The target is PTS sugar transporter subunit IIB from Collinsella aerofaciens.

Target sequence: MAKKKVLFVCATGVATSTVVEEKVIEYCKERGIDADFDQRNVASIAQIGEDFDLIVSTCQVTSQVSTPIVNGLPILTGFGDAAVYAKIAEILTA

Starting antibody Fv, with the heavy (H:) and light (L:) chains each numbered sequentially: VH: QVQLVQSGAEVKKPGASVKVSCKASGYNVTYYSIHWVRQAPGQRPEWMGWIYPKNGETKYSQKFQDRVNLTRDTSASTVFMELINLRFEDTAIYYCIRLGYEYPWGQGTLVTVSS VL: EIVLTQSPLSLPVTLGQPASISCRSSQDLTDEYGESRLNWFQQRPGQSPRRLIYKASERLSGVPDRFSGSGSGTDFTLRISRVEAEDIGVYYCMQSLEQLRTFGQGTRLEIK

Every structure and binding effect here is a model's prediction, not an experimental finding.

## Mutant 1: L:Ser61Gln

Q: Does L:Ser61Gln push affinity up or down from the reference, our best design so far?

A: Down, by prediction. The serine, in CDR-L2, rests against the target's Lys3. With the longer glutamine, the complex cannot be modelled with confidence. Perhaps room is short here, but there are no reliable new contacts to tell us.

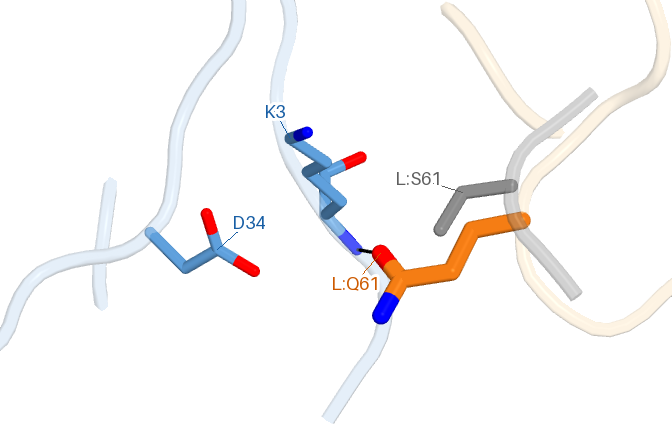
L:Ser61Gln near the target's Lys3 and Asp34, with the old side chain gray, the new one orange and target residues blue. Dashes in these pictures mark polar contacts in a single prediction; the text counts only contacts that most of the models share.

## Mutant 2: L:Glu35Val

Q: Should L:Glu35Val be avoided?

A: Yes, binding is predicted to drop. This CDR-L1 glutamate forms a salt bridge with the target's Arg40, and the valine mutant yields no dependable structure. Valine is short and uncharged, so the lost charge pair is a likely cause.

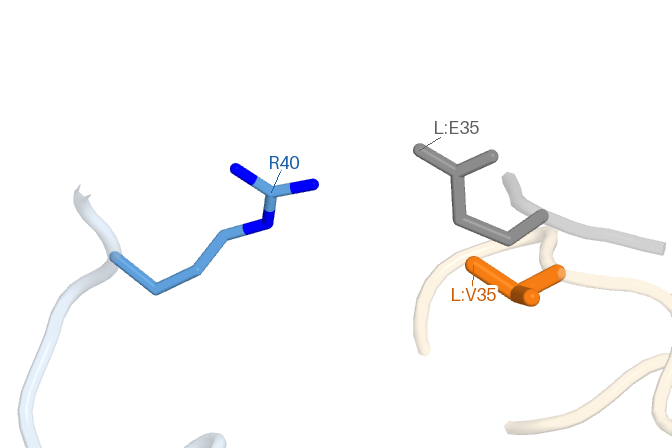
L:Glu35Val beside the target's Arg40.

## Mutant 3: H:Tyr101Arg

Q: Is H:Tyr101Arg worth making?

A: Probably, yes. A gain in binding is predicted, and this mutant becomes the reference. The CDR-H3 tyrosine lies against the target's Lys5 and makes a backbone hydrogen bond to its Asp53. Arginine keeps the Lys5 contact, forms a salt bridge with Asp53, hydrogen-bonds to the backbone of Lys3 and touches Asp51 and Phe52. A long, positive side chain seems well suited to this acidic stretch.

The neighbors adjust too. H:Arg98 and H:Tyr32 let go of Asp53, while H:Trp50, L:Tyr33 and L:Lys55 pick up contacts with the target's Gln64, Ile48 and Asp51, respectively.

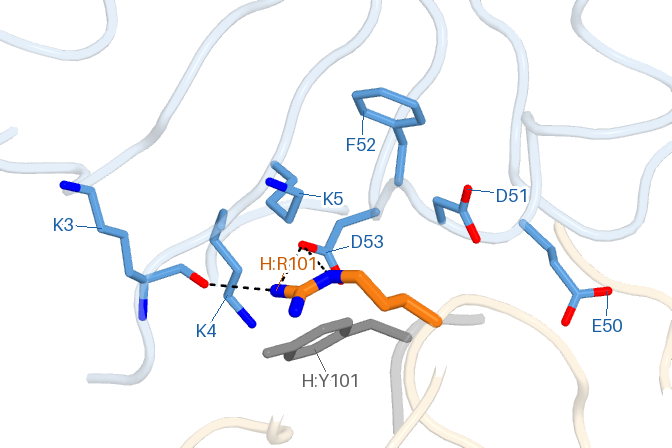
H:Tyr101Arg among the target's Lys3, Lys5, Asp51, Phe52 and Asp53, with the old binder laid onto the new pose.

## Mutant 4: L:Glu32Thr

Q: Is L:Glu32Thr a good idea or a bad one for binding?

A: Neither, really. Predicted binding holds steady, so the reference stays. The CDR-L1 glutamate leans on the target's Gln47 and makes a backbone hydrogen bond to it. Threonine keeps both interactions and adds a further hydrogen bond to Gln47, which brings no clear benefit.

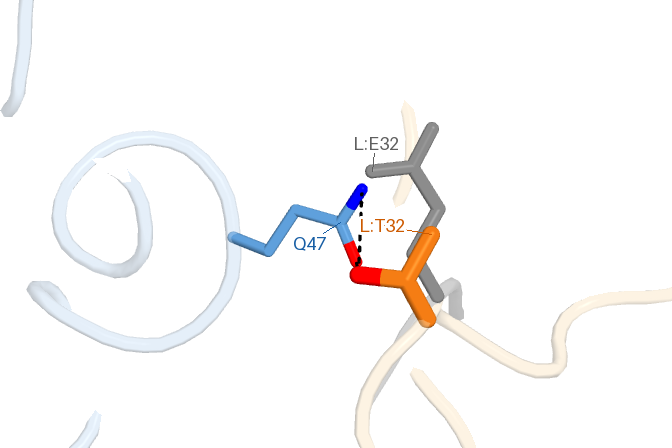
L:Glu32Thr beside the target's Gln47.

## Mutant 5: H:Tyr31Met

Q: Would you call H:Tyr31Met a favorable change?

A: No, it is predicted to be unfavorable. The CDR-H1 tyrosine spreads across the target's Pro68, Lys87, Glu90 and Ile91, and hydrogen-bonds to Glu90. Methionine retains only Pro68. A slim, flexible chain apparently cannot replace a broad ring that spans the gap between the target's loop and helix.

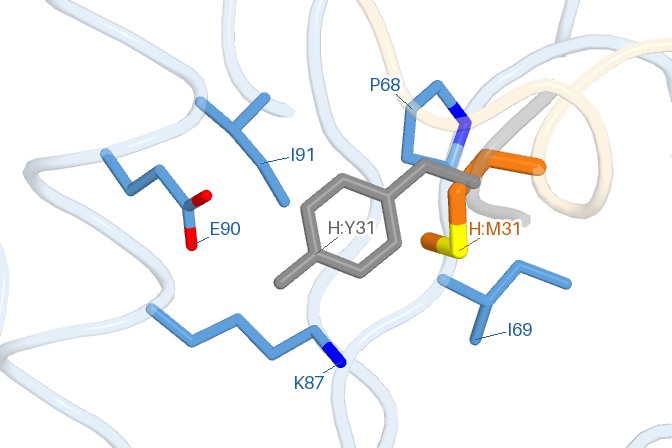
H:Tyr31Met with the target's Pro68, Lys87, Glu90 and Ile91.

## Mutant 6: H:Tyr32Arg

Q: Suppose we claim that H:Tyr32Arg binds better than the reference. Do you agree?

A: The prediction disagrees: it binds far worse. This CDR-H1 tyrosine sits against the target's Pro68. Arginine keeps that contact, touches Ser66 and hydrogen-bonds to the backbone of Asp53, and H:Leu99 also reaches Ser66. However, L:Lys55 now lies near the target's Lys5, positive beside positive. That repulsion and the loss of an aromatic ring against proline may contribute, though the contacts do not explain so large a fall.

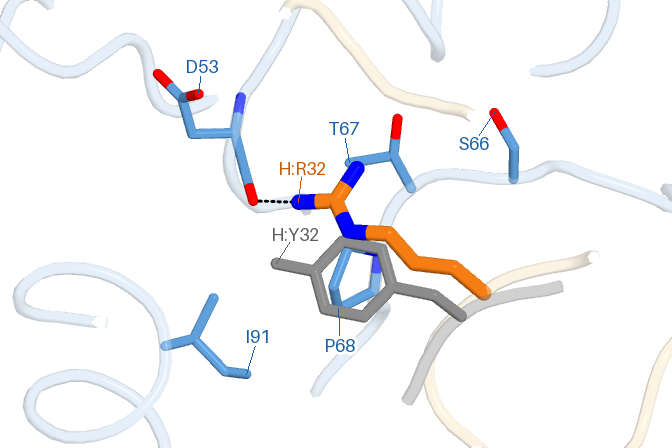
H:Tyr32Arg with the target's Asp53, Ser66 and Pro68.

## Mutant 7: L:Arg101Lys

Q: Which way does L:Arg101Lys move affinity?

A: Neither way, the model suggests, and we keep the reference. This CDR-L3 arginine forms a salt bridge with the target's Glu50, which the shorter lysine only grazes. The bridge may matter little, perhaps because the charge is retained and L:Arg37 also pairs with Glu50.

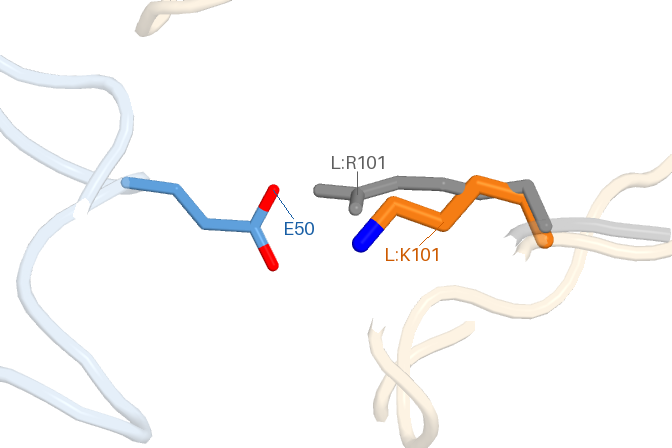
L:Arg101Lys near the target's Glu50.

## Mutant 8: L:Glu32Asp

Q: Should we steer clear of L:Glu32Asp?

A: No, it boosts predicted binding and becomes the reference. Aspartate preserves glutamate's packing and backbone hydrogen bond with the target's Gln47, and adds another hydrogen bond to it. Elsewhere, H:Glu57 loses its bond to the target's Gln64.

Recall that threonine makes the same contacts with no predicted gain, so the extra bond cannot be the whole explanation. The combination of short reach and negative charge may be what counts.

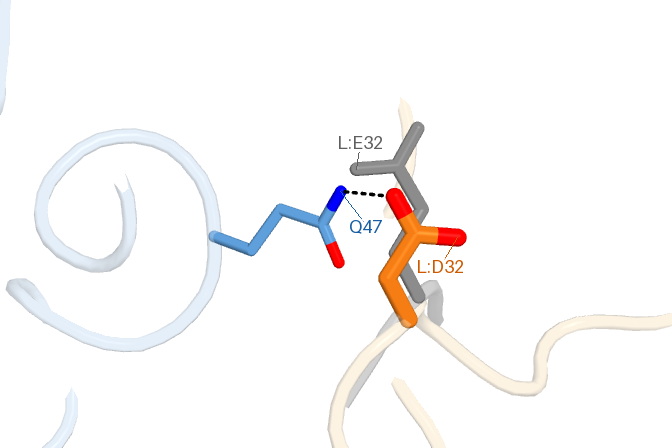
L:Glu32Asp beside the target's Gln47.

## Mutant 9: H:Ser33Phe

Q: Is H:Ser33Phe worth a place in the binder?

A: Not for binding; no real change is expected, and the reference stands. At this stage the CDR-H1 serine only brushes the target's Gln64 and Ser66. Phenylalanine lies against Val65 and Ser66 and makes a backbone hydrogen bond to Ser66, while H:Glu57 regains its bond to Gln64. The added contact may simply offset the cost of fitting a ring against a largely polar loop.

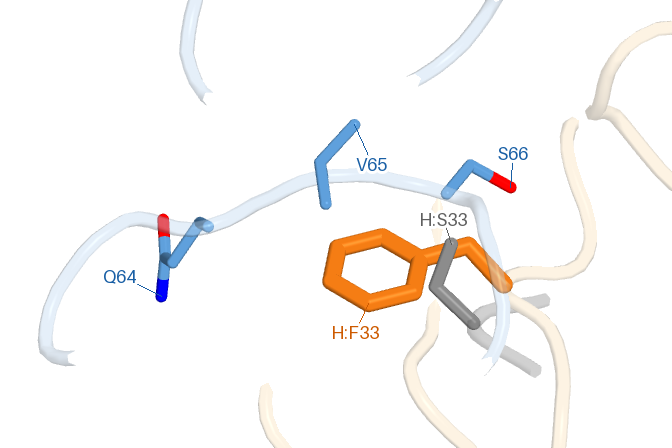
H:Ser33Phe with the target's Gln64, Val65 and Ser66.

## Mutant 10: L:Leu97Ile

Q: What about L:Leu97Ile, good idea or bad?

A: Neither. Modelled binding is about the same, and the leucine stays. Neither side chain makes lasting contact with the target from this CDR-L3 position, so exchanging similar hydrophobic residues has little to act on.

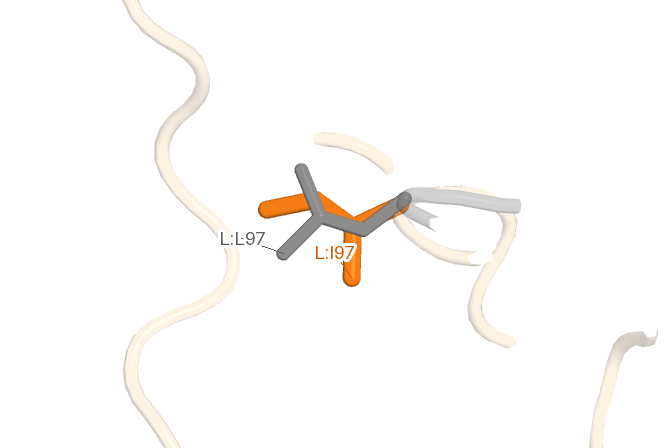
L:Leu97Ile, with no target residue close enough to be drawn.

## Mutant 11: L:Arg37Glu

Q: Can you say whether L:Arg37Glu favors binding?

A: It is predicted to be strongly unfavorable. This CDR-L1 arginine forms salt bridges with the target's Glu50 and Asp51 and hydrogen-bonds to the backbone of Gln47. With glutamate, no trustworthy arrangement of the complex emerges. Reversing the charge presumably turns attraction to those acids into repulsion.

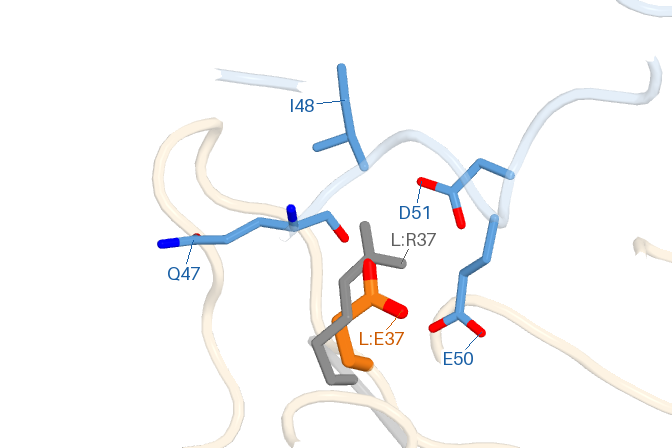
L:Arg37Glu near the target's Gln47, Glu50 and Asp51, with the mutant laid onto the earlier design's pose.

## Mutant 12: H:Ser33Asp

Q: Agree or disagree: H:Ser33Asp makes a better binder than the reference?

A: Disagree; the two are predicted to be about equal, and the serine stays. Where serine skims the target's Gln64 and Ser66, aspartate hydrogen-bonds to Gln64. Meanwhile H:Lys54 comes close to the target's Lys87, and those like charges may cancel any benefit.

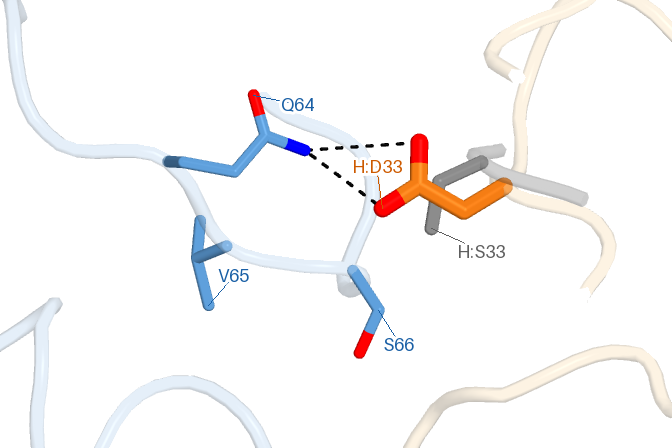
H:Ser33Asp with the target's Gln64, Val65 and Ser66.

## Mutant 13: L:Arg37Lys

Q: Does L:Arg37Lys raise affinity or lower it?

A: It raises predicted affinity, and we carry it forward as the reference. Lysine keeps arginine's salt bridge to the target's Asp51 and its hydrogen bond to the Gln47 backbone, but gives up Glu50. The heavy chain resettles: H:Tyr32 meets the target's Thr67, H:Tyr52 meets Val65, and H:Ser33 gains a backbone hydrogen bond to Ser66, while H:Tyr31 loses hold of Glu90.

Taken with the glutamate mutant, this suggests that the site needs a positive charge, and that the smaller lysine tip may let the rest of the binder seat better.

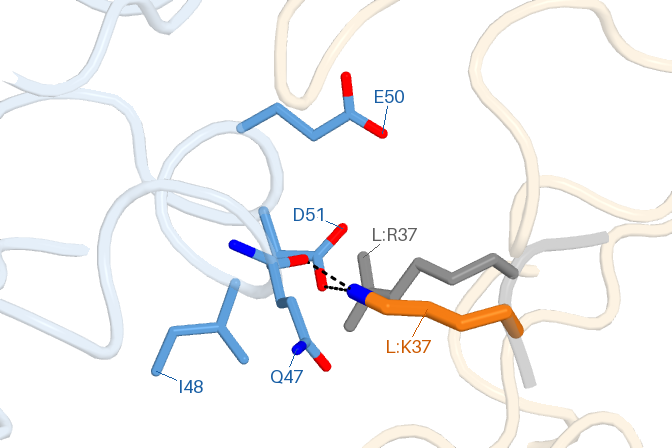
L:Arg37Lys with the target's Gln47, Glu50 and Asp51.

## Mutant 14: H:Ser33Phe

Q: On the current reference, is H:Ser33Phe one to avoid?

A: Yes, predicted binding drops. The serine now hydrogen-bonds to the target's Ser66 through both backbone and side chain. Phenylalanine trades those bonds for packing along Gln64, Val65 and Ser66. H:Tyr31 recovers the target's Glu90 and H:His35 bonds to Ser66, but H:Tyr32 loses Thr67, and H:Tyr52 loses Gln64 and Val65.

The same mutation is neutral in mutant 9, where the serine is hardly engaged. Its cost seems to depend on what it displaces.

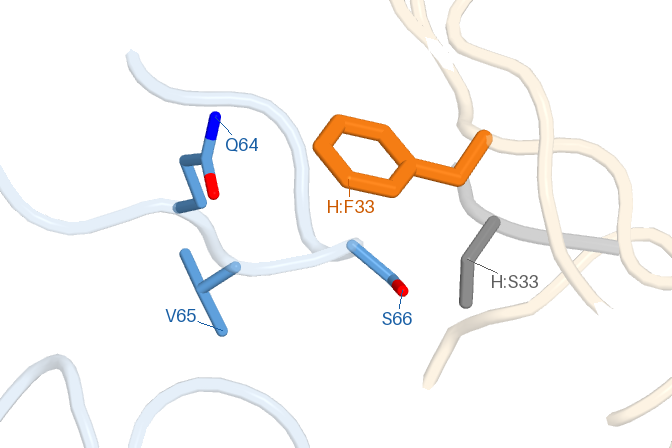
H:Ser33Phe beside the target's Gln64, Val65 and Ser66.

## Mutant 15: L:Tyr54Ile

Q: Would L:Tyr54Ile be worthwhile?

A: Not for binding; little change is expected, so the tyrosine remains. At this framework position, both residues sit against the target's Asp51, suggesting that the ring is not essential. H:Arg101 merely moves a hydrogen bond from the backbone of the target's Lys3 to that of Asp51.

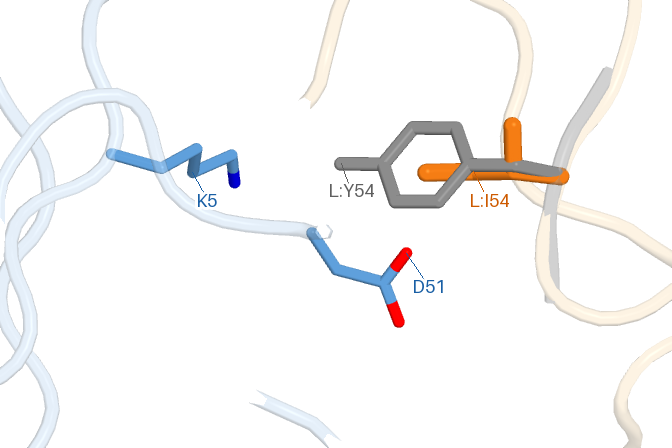
L:Tyr54Ile with the target's Lys5 and Asp51.

## Mutant 16: H:Glu57Lys

Q: Is H:Glu57Lys good or bad for binding?

A: Neither; computed binding holds level, and the reference is unchanged. The CDR-H2 glutamate hydrogen-bonds to the target's Gln64, whereas lysine makes only glancing contact. That bond comes and goes in other mutants and appears dispensable. With a neutral partner, reversing the charge seems to cost little.

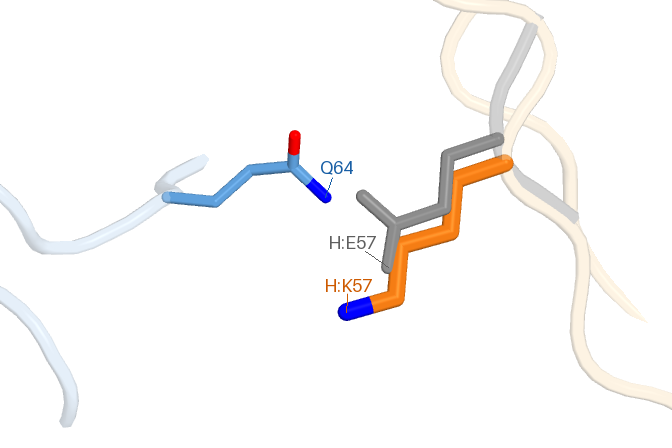
H:Glu57Lys near the target's Gln64.

## Mutant 17: H:Gly100Lys

Q: Is H:Gly100Lys a favorable change?

A: No, a large loss of binding is predicted. The CDR-H3 glycine lightly touches the target's Glu50 and Ser66, and with lysine the binder cannot be placed reliably. Nearby acids might seem to invite a positive charge, but there may be no room for a side chain, or the loop may need glycine's backbone flexibility.

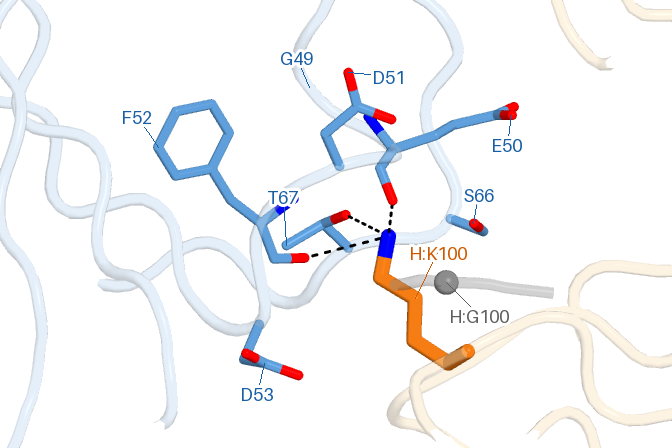
H:Gly100Lys amid the target's Glu50, Asp51, Asp53 and Ser66.

## What the target wants

The best design is mutant 13, which carries H:Tyr101Arg and L:Glu32Asp/Arg37Lys and is predicted to bind far better than the starting antibody, with a confidently modelled interface.

Final sequence: VH: QVQLVQSGAEVKKPGASVKVSCKASGYNVTYYSIHWVRQAPGQRPEWMGWIYPKNGETKYSQKFQDRVNLTRDTSASTVFMELINLRFEDTAIYYCIRLGREYPWGQGTLVTVSS VL: EIVLTQSPLSLPVTLGQPASISCRSSQDLTDDYGESKLNWFQQRPGQSPRRLIYKASERLSGVPDRFSGSGSGTDFTLRISRVEAEDIGVYYCMQSLEQLRTFGQGTRLEIK

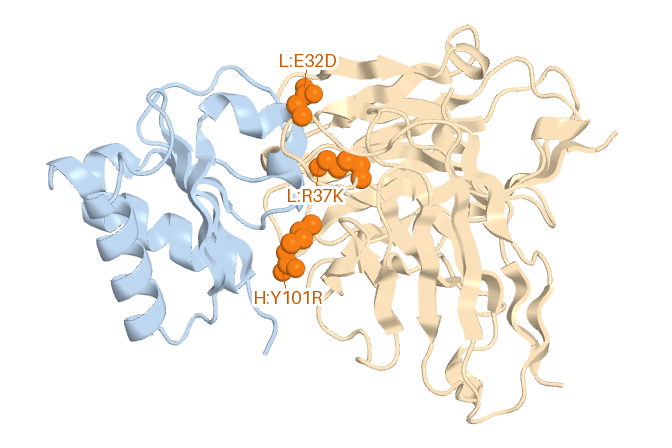
The whole final complex, with the target pale blue, the binder pale orange and the side chains that differ from the start as orange spheres.

The predictions favor well-placed positive charges against the target's acidic stretch: H:Arg101 for Asp53 and L:Lys37 for Asp51. They favor acids at L:Glu35, facing the target's Arg40, and at L:Asp32, a short partner for its Gln47. Next to these, L:Tyr33 holds the target's helix from Ala43 to Ile48, though no mutant tests it.

In CDR-H1, they favor the rings of H:Tyr31 and H:Tyr32 around the target's Pro68, with H:Tyr31 extending to Lys87 and Ile91, and a small, polar H:Ser33 bonded to its Ser66. H:Glu57, L:Tyr54, L:Leu97 and L:Arg101 each tolerate the one substitution tried.

They argue against an acid at L:37, arginine at H:32 and lysine at H:100 most strongly, and also against removing the ring at H:31 or the acid at L:35, or enlarging L:Ser61 or the engaged H:Ser33. Overall, they favor side chains that match the target in both charge and size, since extra contacts alone do not ensure better predicted binding.